# A nanobody against a DUF7660 domain-containing protein

The target is a DUF7660 domain-containing protein from Bacteroidota.

Target sequence: MTRKEFIEFIKEFRNDLENNKSEWENQTLENFLEAMERYTEDIQGYYDNFDFKMNADEPSWENFMNILIGSSIYE

Starting nanobody, numbered sequentially: EVQLLESGGGEVQPGGSLRLSCAASGFISVRDLMSWYRQAPGKQREWVSHIIAEFQTNYAESVKGRFTISRDNAKNTLYLQMSSLRAEDTAVYYCARGLLGKPPSVDVWGQGTLVTVKP

The predicted pose of the binder on its target:
């Protein structure tokens, strides 16, 4: 995954918040950041459950994207 | 309500190719985890591949290098390009939706499309 692909994802993610806000559990900056902390702590368990074969300790555009997605929904 | 409908299955010779499609009715978010599963006769349903957004893809080892998952968010459509098909790839193929980080892992299933690779 490239930086350009990550930027394209961010555009789509912003559009999703604007057009589909009711589907976001964490709609405020405060709630989103709180969820990001908890999800980032837990994300390796989700990788293992889905057999992603990813290491959450290794920074990558994929890990950043997955953290952002999870932060929108993680309760 | 989201519904998923697969198409593109059929009969093919070993070494052949097929492209499966999964049309979604209703909204499919960039956040959705879209997947393909398959179930061979007398066997358990097994995971084949998934995609997050249009960029993050993963594959079962048995199909890696032969199958390519993709999605077109503008058309609400998921694809599976299958090549170098083998007899053991014969199965009903299912499209599925879920969210990474929210149980259940799959919350919507398609009806399936049959792929038959002749022996």
């Amino acid at each position: 995954m490239t930086r350009k692909e990550f930027i394209e994802f961010i555009k789509e993610f912003r559009n999703d918040l604007e057009n589909n806000k009711s589907e976001w559990e964490n709609q405020t900056l405060e709630n989103f950041l709180e969820a990001m902390e908890r999800y980032t702590e837990d994300i390796q368990g989700y990788y293992d459950n889905f057999d992603f074969k990813m290491n959450a300790d290794e920074p990558s555009w994929e890990n950043f994207m997955n953290i952002l997605i999870g932060s929108s929904i993680y309760e | 309500e989201v519904q998923l409908l697969e198409s593109g299955g059929g009969e093919v010779q070993p070494g052949g190719s097929l492209r499966l499609s999964c049309a979604a009715s209703g909204f499919i978010s960039v956040r959705d985890l879209m997947s393909w599963y398959r179930q061979a006769p007398g066997k358990q349903r097994e995971w084949v591949s998934h995609i997050i957004a249009e960029f993050q893809t993963n594959y079962a080892e048995s199909v890696k290098g032969r199958f390519t998952i993709s999605r077109d968010n503008a058309k609400n459509t998921l694809y599976l390009q299958m090549s170098s098909l083998r007899a053991e790839d014969t199965a009903v193929y299912y499209c599925a939706r879920g969210l990474l980080g929210k149980p259940p892992s799959v919350d919507v299933w398609g009806q399936g499309t049959l792929v038959t690779v002749k022996p």

Every structure and every verdict on binding here comes from computation, not experiment.

## Across the three binding loops

The first variant swaps binder Ala53 to Ser in CDR2 and Ser105 to Ala in CDR3; the originals touch target Met65 and Phe50, respectively. Predicted affinity holds about level, and the starting design remains the current lead. Both replacements keep those partners, suggesting that either small side chain fits.

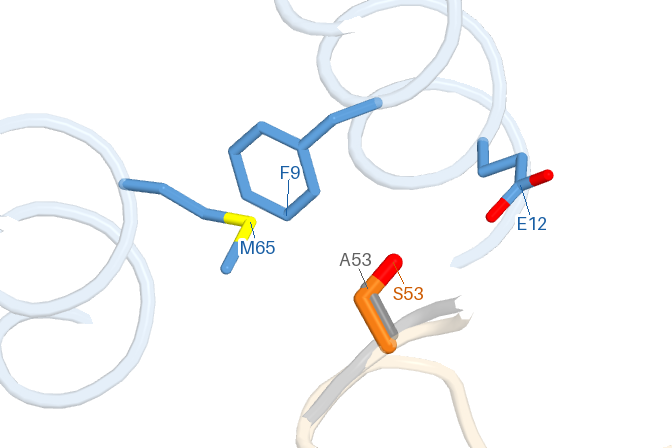
Ala53 to Ser near target Met65, with the old side chain gray, the new one orange and target residues blue. Throughout, dashed lines are the polar contacts of just the one model drawn; the description keeps to bonds found in a majority of the models.

Binder Gln56 touches target Glu62 and Met65 and hydrogen-bonds to Asn66, while binder Lys102 rests on target Ile73. Swapping Gln56 to Glu and Lys102 to Arg makes little predicted difference, and neither is kept. Arg102 adds salt bridges to target Glu25 and Glu75, but placing Glu56 beside an acid may offset them.

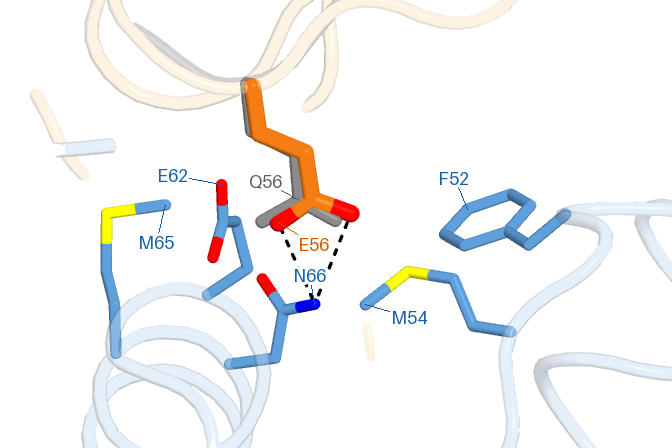
Gln56 to Glu among target Glu62, Met65 and Asn66.

Next come Arg31 to Tyr and Ile52 to Phe. In CDR1, Arg31 pairs with target Asp16, hydrogen-bonds to Ser72 and the Glu23 backbone, and touches Phe13, Trp24 and Ile69; binder Ile52 meets target Phe52 and Met65. The predicted loss is large. No reliable bound arrangement emerges, so lost charge pairing and crowding by the rings are only possible explanations.

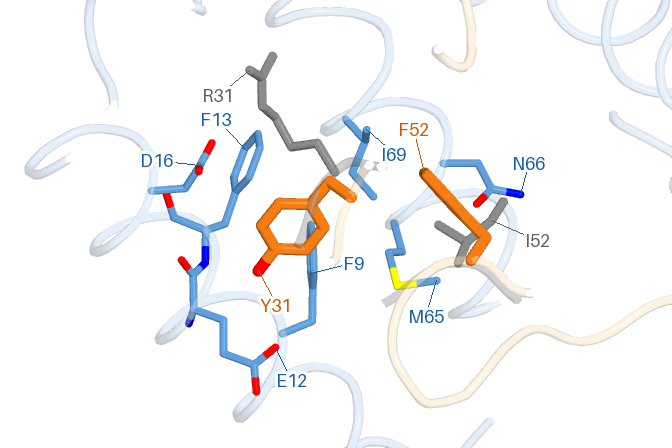
Arg31 to Tyr and Ile52 to Phe, with target Phe13, Asp16, Met65 and Ile69.

Binder Leu33 lies against target Phe50, and binder Leu100 against target Phe50, Phe52 and Asn66. With Leu33 to Tyr and Leu100 to Glu, predicted affinity falls steeply. Again the model cannot place the binder with confidence. Burying a carboxylate among aromatic rings is probably costly, though tyrosine's bulk may contribute.

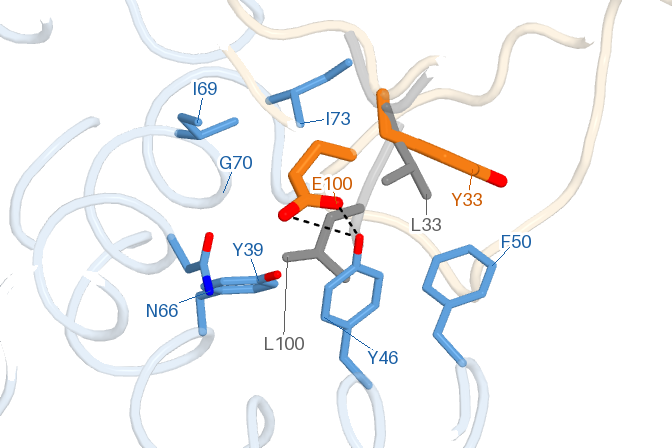
Leu33 to Tyr and Leu100 to Glu near target Tyr46, Phe50 and Asn66.

Leu99 to Arg and Leu100 to Lys put positive charges where the binder touches target Ile73 and that same aromatic patch. This variant is less likely to bind, by the model. Arg99 pairs with target Glu23, but Lys100 leaves the patch and only grazes Ile73. The salt bridge apparently cannot repay the lost nonpolar contact.

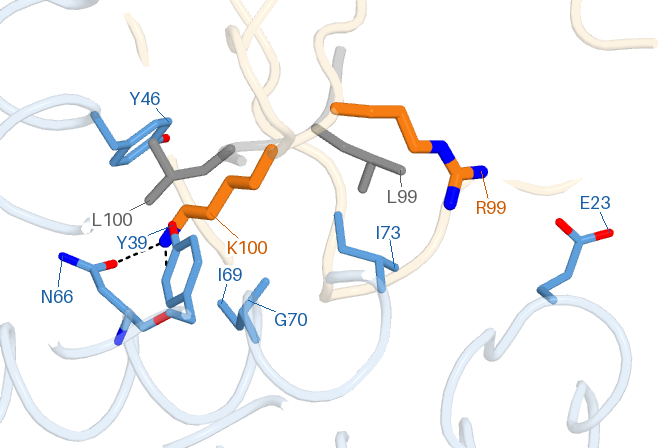
Leu99 to Arg and Leu100 to Lys, with target Glu23, Asn66 and Ile73.

## The acidic patch and the aromatic face

Binder Phe27 touches target Asn20, and binder Ser105 touches target Phe50. Swapping Phe27 to Arg and Ser105 to Gly brings a predicted gain, making this the current lead. Arg27 forms salt bridges with target Asp16 and Glu23 and a hydrogen bond with Asn20, while Gly105 scarcely reaches target Phe50. Charge complementarity is the likelier cause, although the swaps are not tested separately.

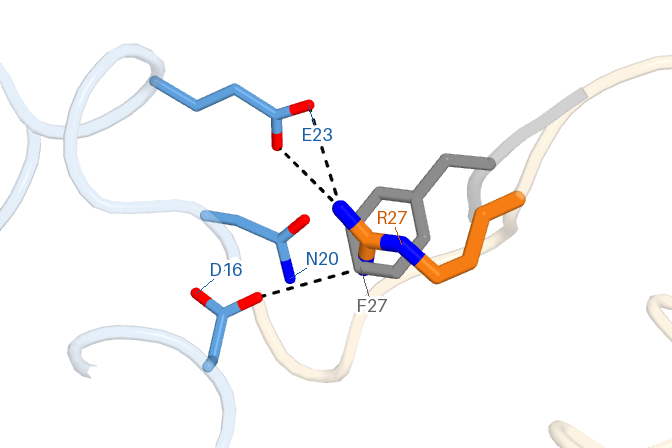
Phe27 to Arg beside target Asp16, Asn20 and Glu23.

Ser29 to Lys replaces a residue that brushes target Asp16, while Leu100 to Ile reshapes the contact with target Phe50, Phe52 and Asn66. Predicted affinity decreases. Lys29 pairs with target Glu23, but binder Arg27 loses its hydrogen bond, and Ile100 trades target Phe50 for Tyr46 and Ile69. Branching nearer the backbone may suit this site less well.

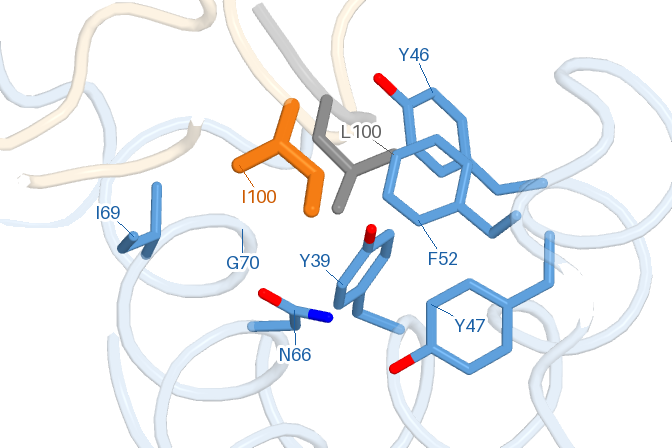
Leu100 to Ile among target Tyr46, Phe52, Asn66 and Ile69.

The next variant swaps Arg27 to Asn, at target Asp16, Asn20 and Glu23, and Gly101 to Glu, where the binder skims target Tyr39, Tyr46, Ile73 and Tyr74. The pair is predicted to impair binding. Glu101 settles against all of the latter group except Tyr46, but Asn27 holds no lasting contact. The missing salt bridges plausibly outweigh the added packing.

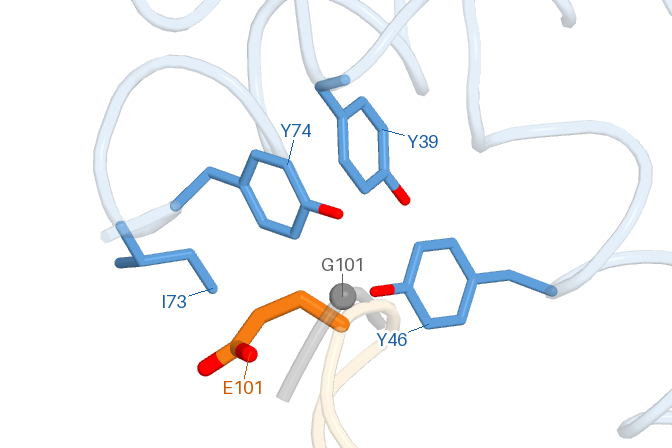
Gly101 to Glu, with target Tyr39, Tyr46, Ile73 and Tyr74.

## CDR2 and the target helices

Binder Phe55 rests on target Glu5, Glu8 and Phe9. Swapping Phe55 to Tyr, along with the lightly engaged Gly101 to Met, leaves predicted affinity essentially unchanged, and neither is retained. Tyr55 hydrogen-bonds to target Glu12, and Met101 spreads over target Tyr39, Ile69, Gly70, Ile73 and Tyr74. Binder Lys102 loses its hold on target Ile73, so gains and costs may cancel.

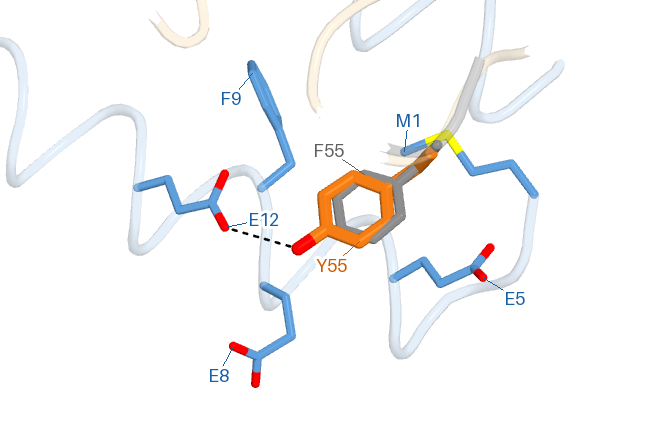
Phe55 to Tyr near target Glu5, Phe9 and Glu12.

Ala53 to Ser, at the contact with target Met65, now returns alone. Predicted affinity rises, and the swap joins the current lead. Ser53 keeps the same partner, while binder Leu100 picks up target Tyr47. These contacts do not clearly explain the gain; the earlier neutral result suggests that it depends on the surrounding sequence.

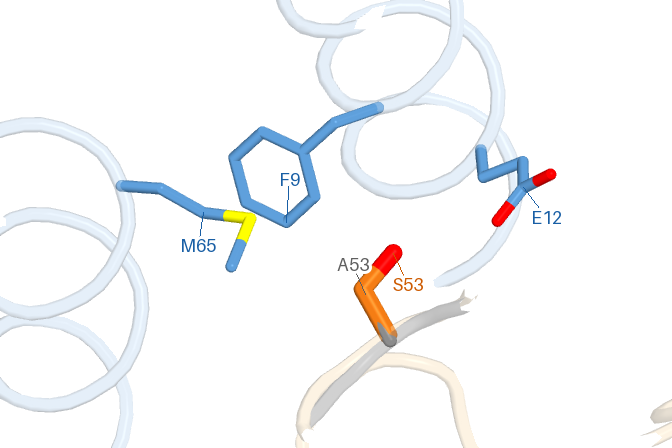
Ala53 to Ser, with target Phe9, Glu12 and Met65.

## Along CDR3

In the current lead, Gly98 has no stable partner and Leu99 only grazes target Phe50. Swapping Gly98 to Ala and Leu99 to Phe is predicted to improve binding, and both carry forward. Ala98 meets target Phe50 and Phe99 meets target Ile73. Binder Trp47 also reaches target Asp51, and binder His50 hydrogen-bonds to the target's Phe50 backbone. Together, the larger nonpolar side chains probably fill the interface better.

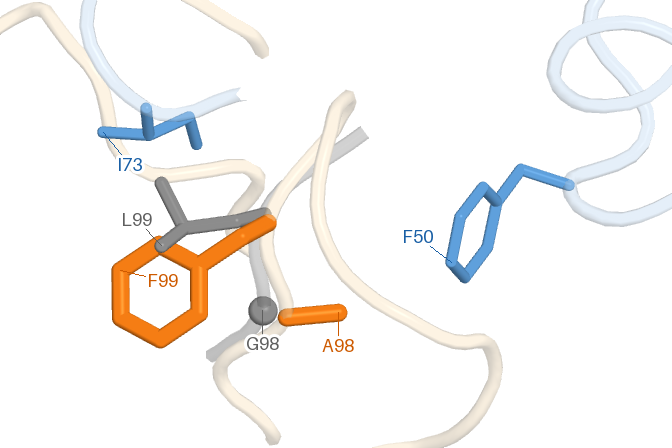
Gly98 to Ala and Leu99 to Phe beside target Phe50 and Ile73.

Binder Thr57, in CDR2, makes no persistent contact, and binder Pro104 just brushes target Asn49. With Thr57 to Ala and Pro104 to Gly, predicted affinity increases, and this variant becomes the current lead. Neither new residue engages the target steadily. Binder Leu100 regains target Phe50, while binder Arg27 loses its bridge to target Asp16. The benefit may be indirect, perhaps through loop shape.

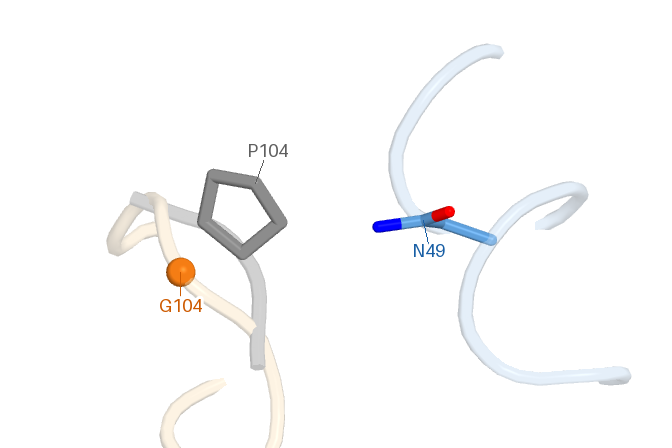
Pro104 to Gly near target Asn49.

## Charged and aromatic contacts

Arg27 to Phe restores the original residue where arginine holds target Asn20 and Glu23, and Gly105 to Glu alters a faint contact with target Phe50. A predicted loss follows. Phe27 touches only target Asn20, Glu105 finds no steady partner, and binder Arg31 loses its bridge to target Glu23. This again suggests a preference for arginine at position 27.

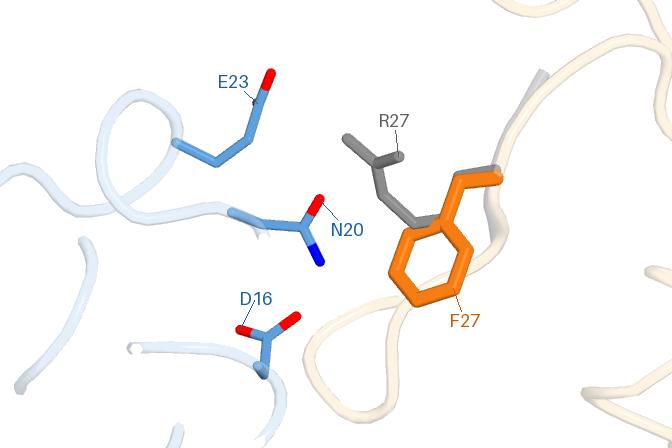
Arg27 to Phe, with target Asp16, Asn20 and Glu23.

Binder Ser53 touches target Met65; binder Leu100 now sits among target Tyr46, Phe50, Phe52 and Asn66, its backbone hydrogen-bonded to Tyr39. Swapping Ser53 to Gly and Leu100 to Phe makes the nanobody far less likely to bind, by the model. Phe100 touches more aromatic residues, but its backbone bond disappears, as does the hydrogen bond from binder His50, and Gly53 hardly reaches target Met65. The ring may be too bulky, or the glycine too flexible.

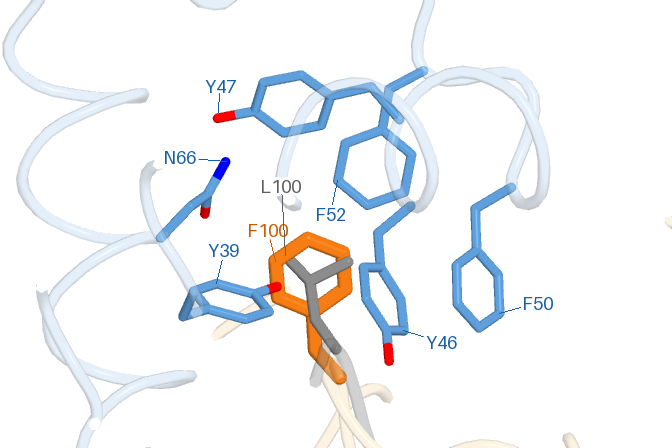
Leu100 to Phe among target Tyr39, Tyr46, Phe50 and Phe52.

Ser29 to Asp, at the fringe of target Asp16, accompanies Leu100 to Ile in the same aromatic cluster. Predicted affinity falls sharply. Asp29 lies close to target Asp16 and Glu23, and Ile100 retains only target Phe52. Charge repulsion and poorer packing probably both contribute.

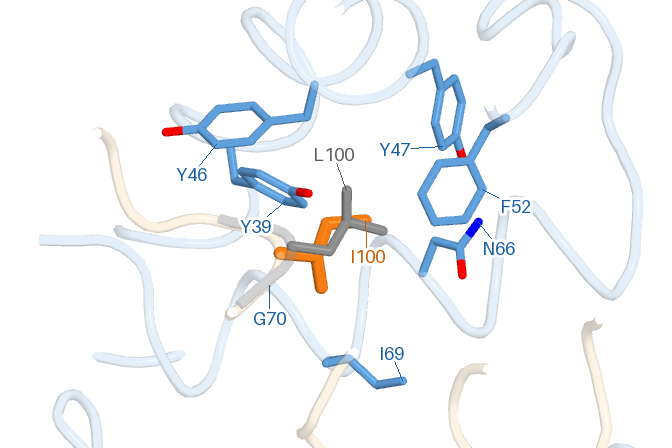
Leu100 to Ile, with target Tyr39, Tyr46, Phe52 and Asn66.

Binder Phe55 covers target Met1, Glu5, Glu8 and Phe9, while binder Gln56 touches target Phe52, Glu62 and Met65 and hydrogen-bonds to Asn66. Swapping Phe55 to Lys and Gln56 to Tyr gives a large predicted loss. Lys55 merely skims target Glu8, and Tyr56 bonds to the target's Glu5 backbone instead of Asn66. Despite its acids, this surface seems to favor a ring over a positive charge at position 55, though either swap could be responsible.

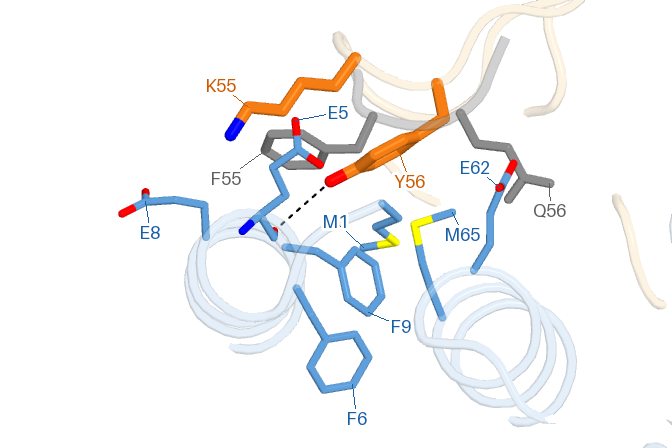
Phe55 to Lys and Gln56 to Tyr near target Glu5, Glu8, Phe9 and Met65.

## What the target wants

The best design carries Phe27 to Arg, Ala53 to Ser, Thr57 to Ala, Gly98 to Ala, Leu99 to Phe, Pro104 to Gly and Ser105 to Gly. Its interface is confidently modelled, and its predicted gain over the start is large.

Final sequence: EVQLLESGGGEVQPGGSLRLSCAASGRISVRDLMSWYRQAPGKQREWVSHIISEFQANYAESVKGRFTISRDNAKNTLYLQMSSLRAEDTAVYYCARAFLGKPGGVDVWGQGTLVTVKP

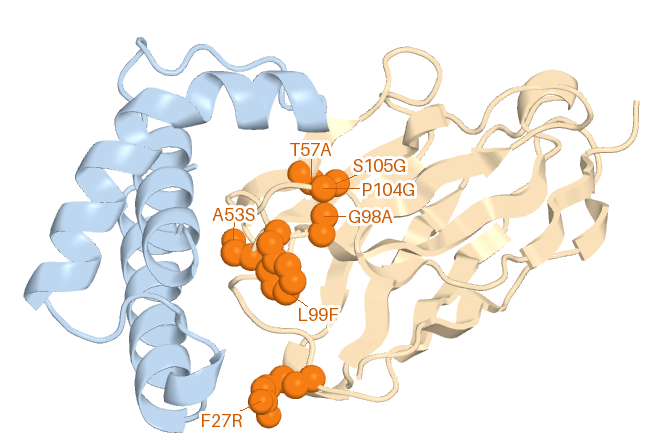
The whole final complex, with the target pale blue, the binder pale orange and side chains that differ from the start as orange spheres.

The predictions favor arginines at binder positions 27 and 31, facing the target's acidic Asp16 and Glu23. They favor nonpolar side chains around target Phe50, Phe52 and Ile73, supplied by binder Leu33, Ile52, Ala98, Phe99 and especially Leu100. In CDR2, they favor a small serine at 53, an aromatic ring at 55 and a hydrogen-bonding partner for target Asn66 at 56.

They disfavor removing either arginine, placing an acid at binder position 29, and replacing Leu100 with a charged, bulkier or differently branched residue. Extra contacts alone do not ensure a predicted gain. Only Ala53 to Ser is tested by itself, so the other preferences remain inferences from paired swaps.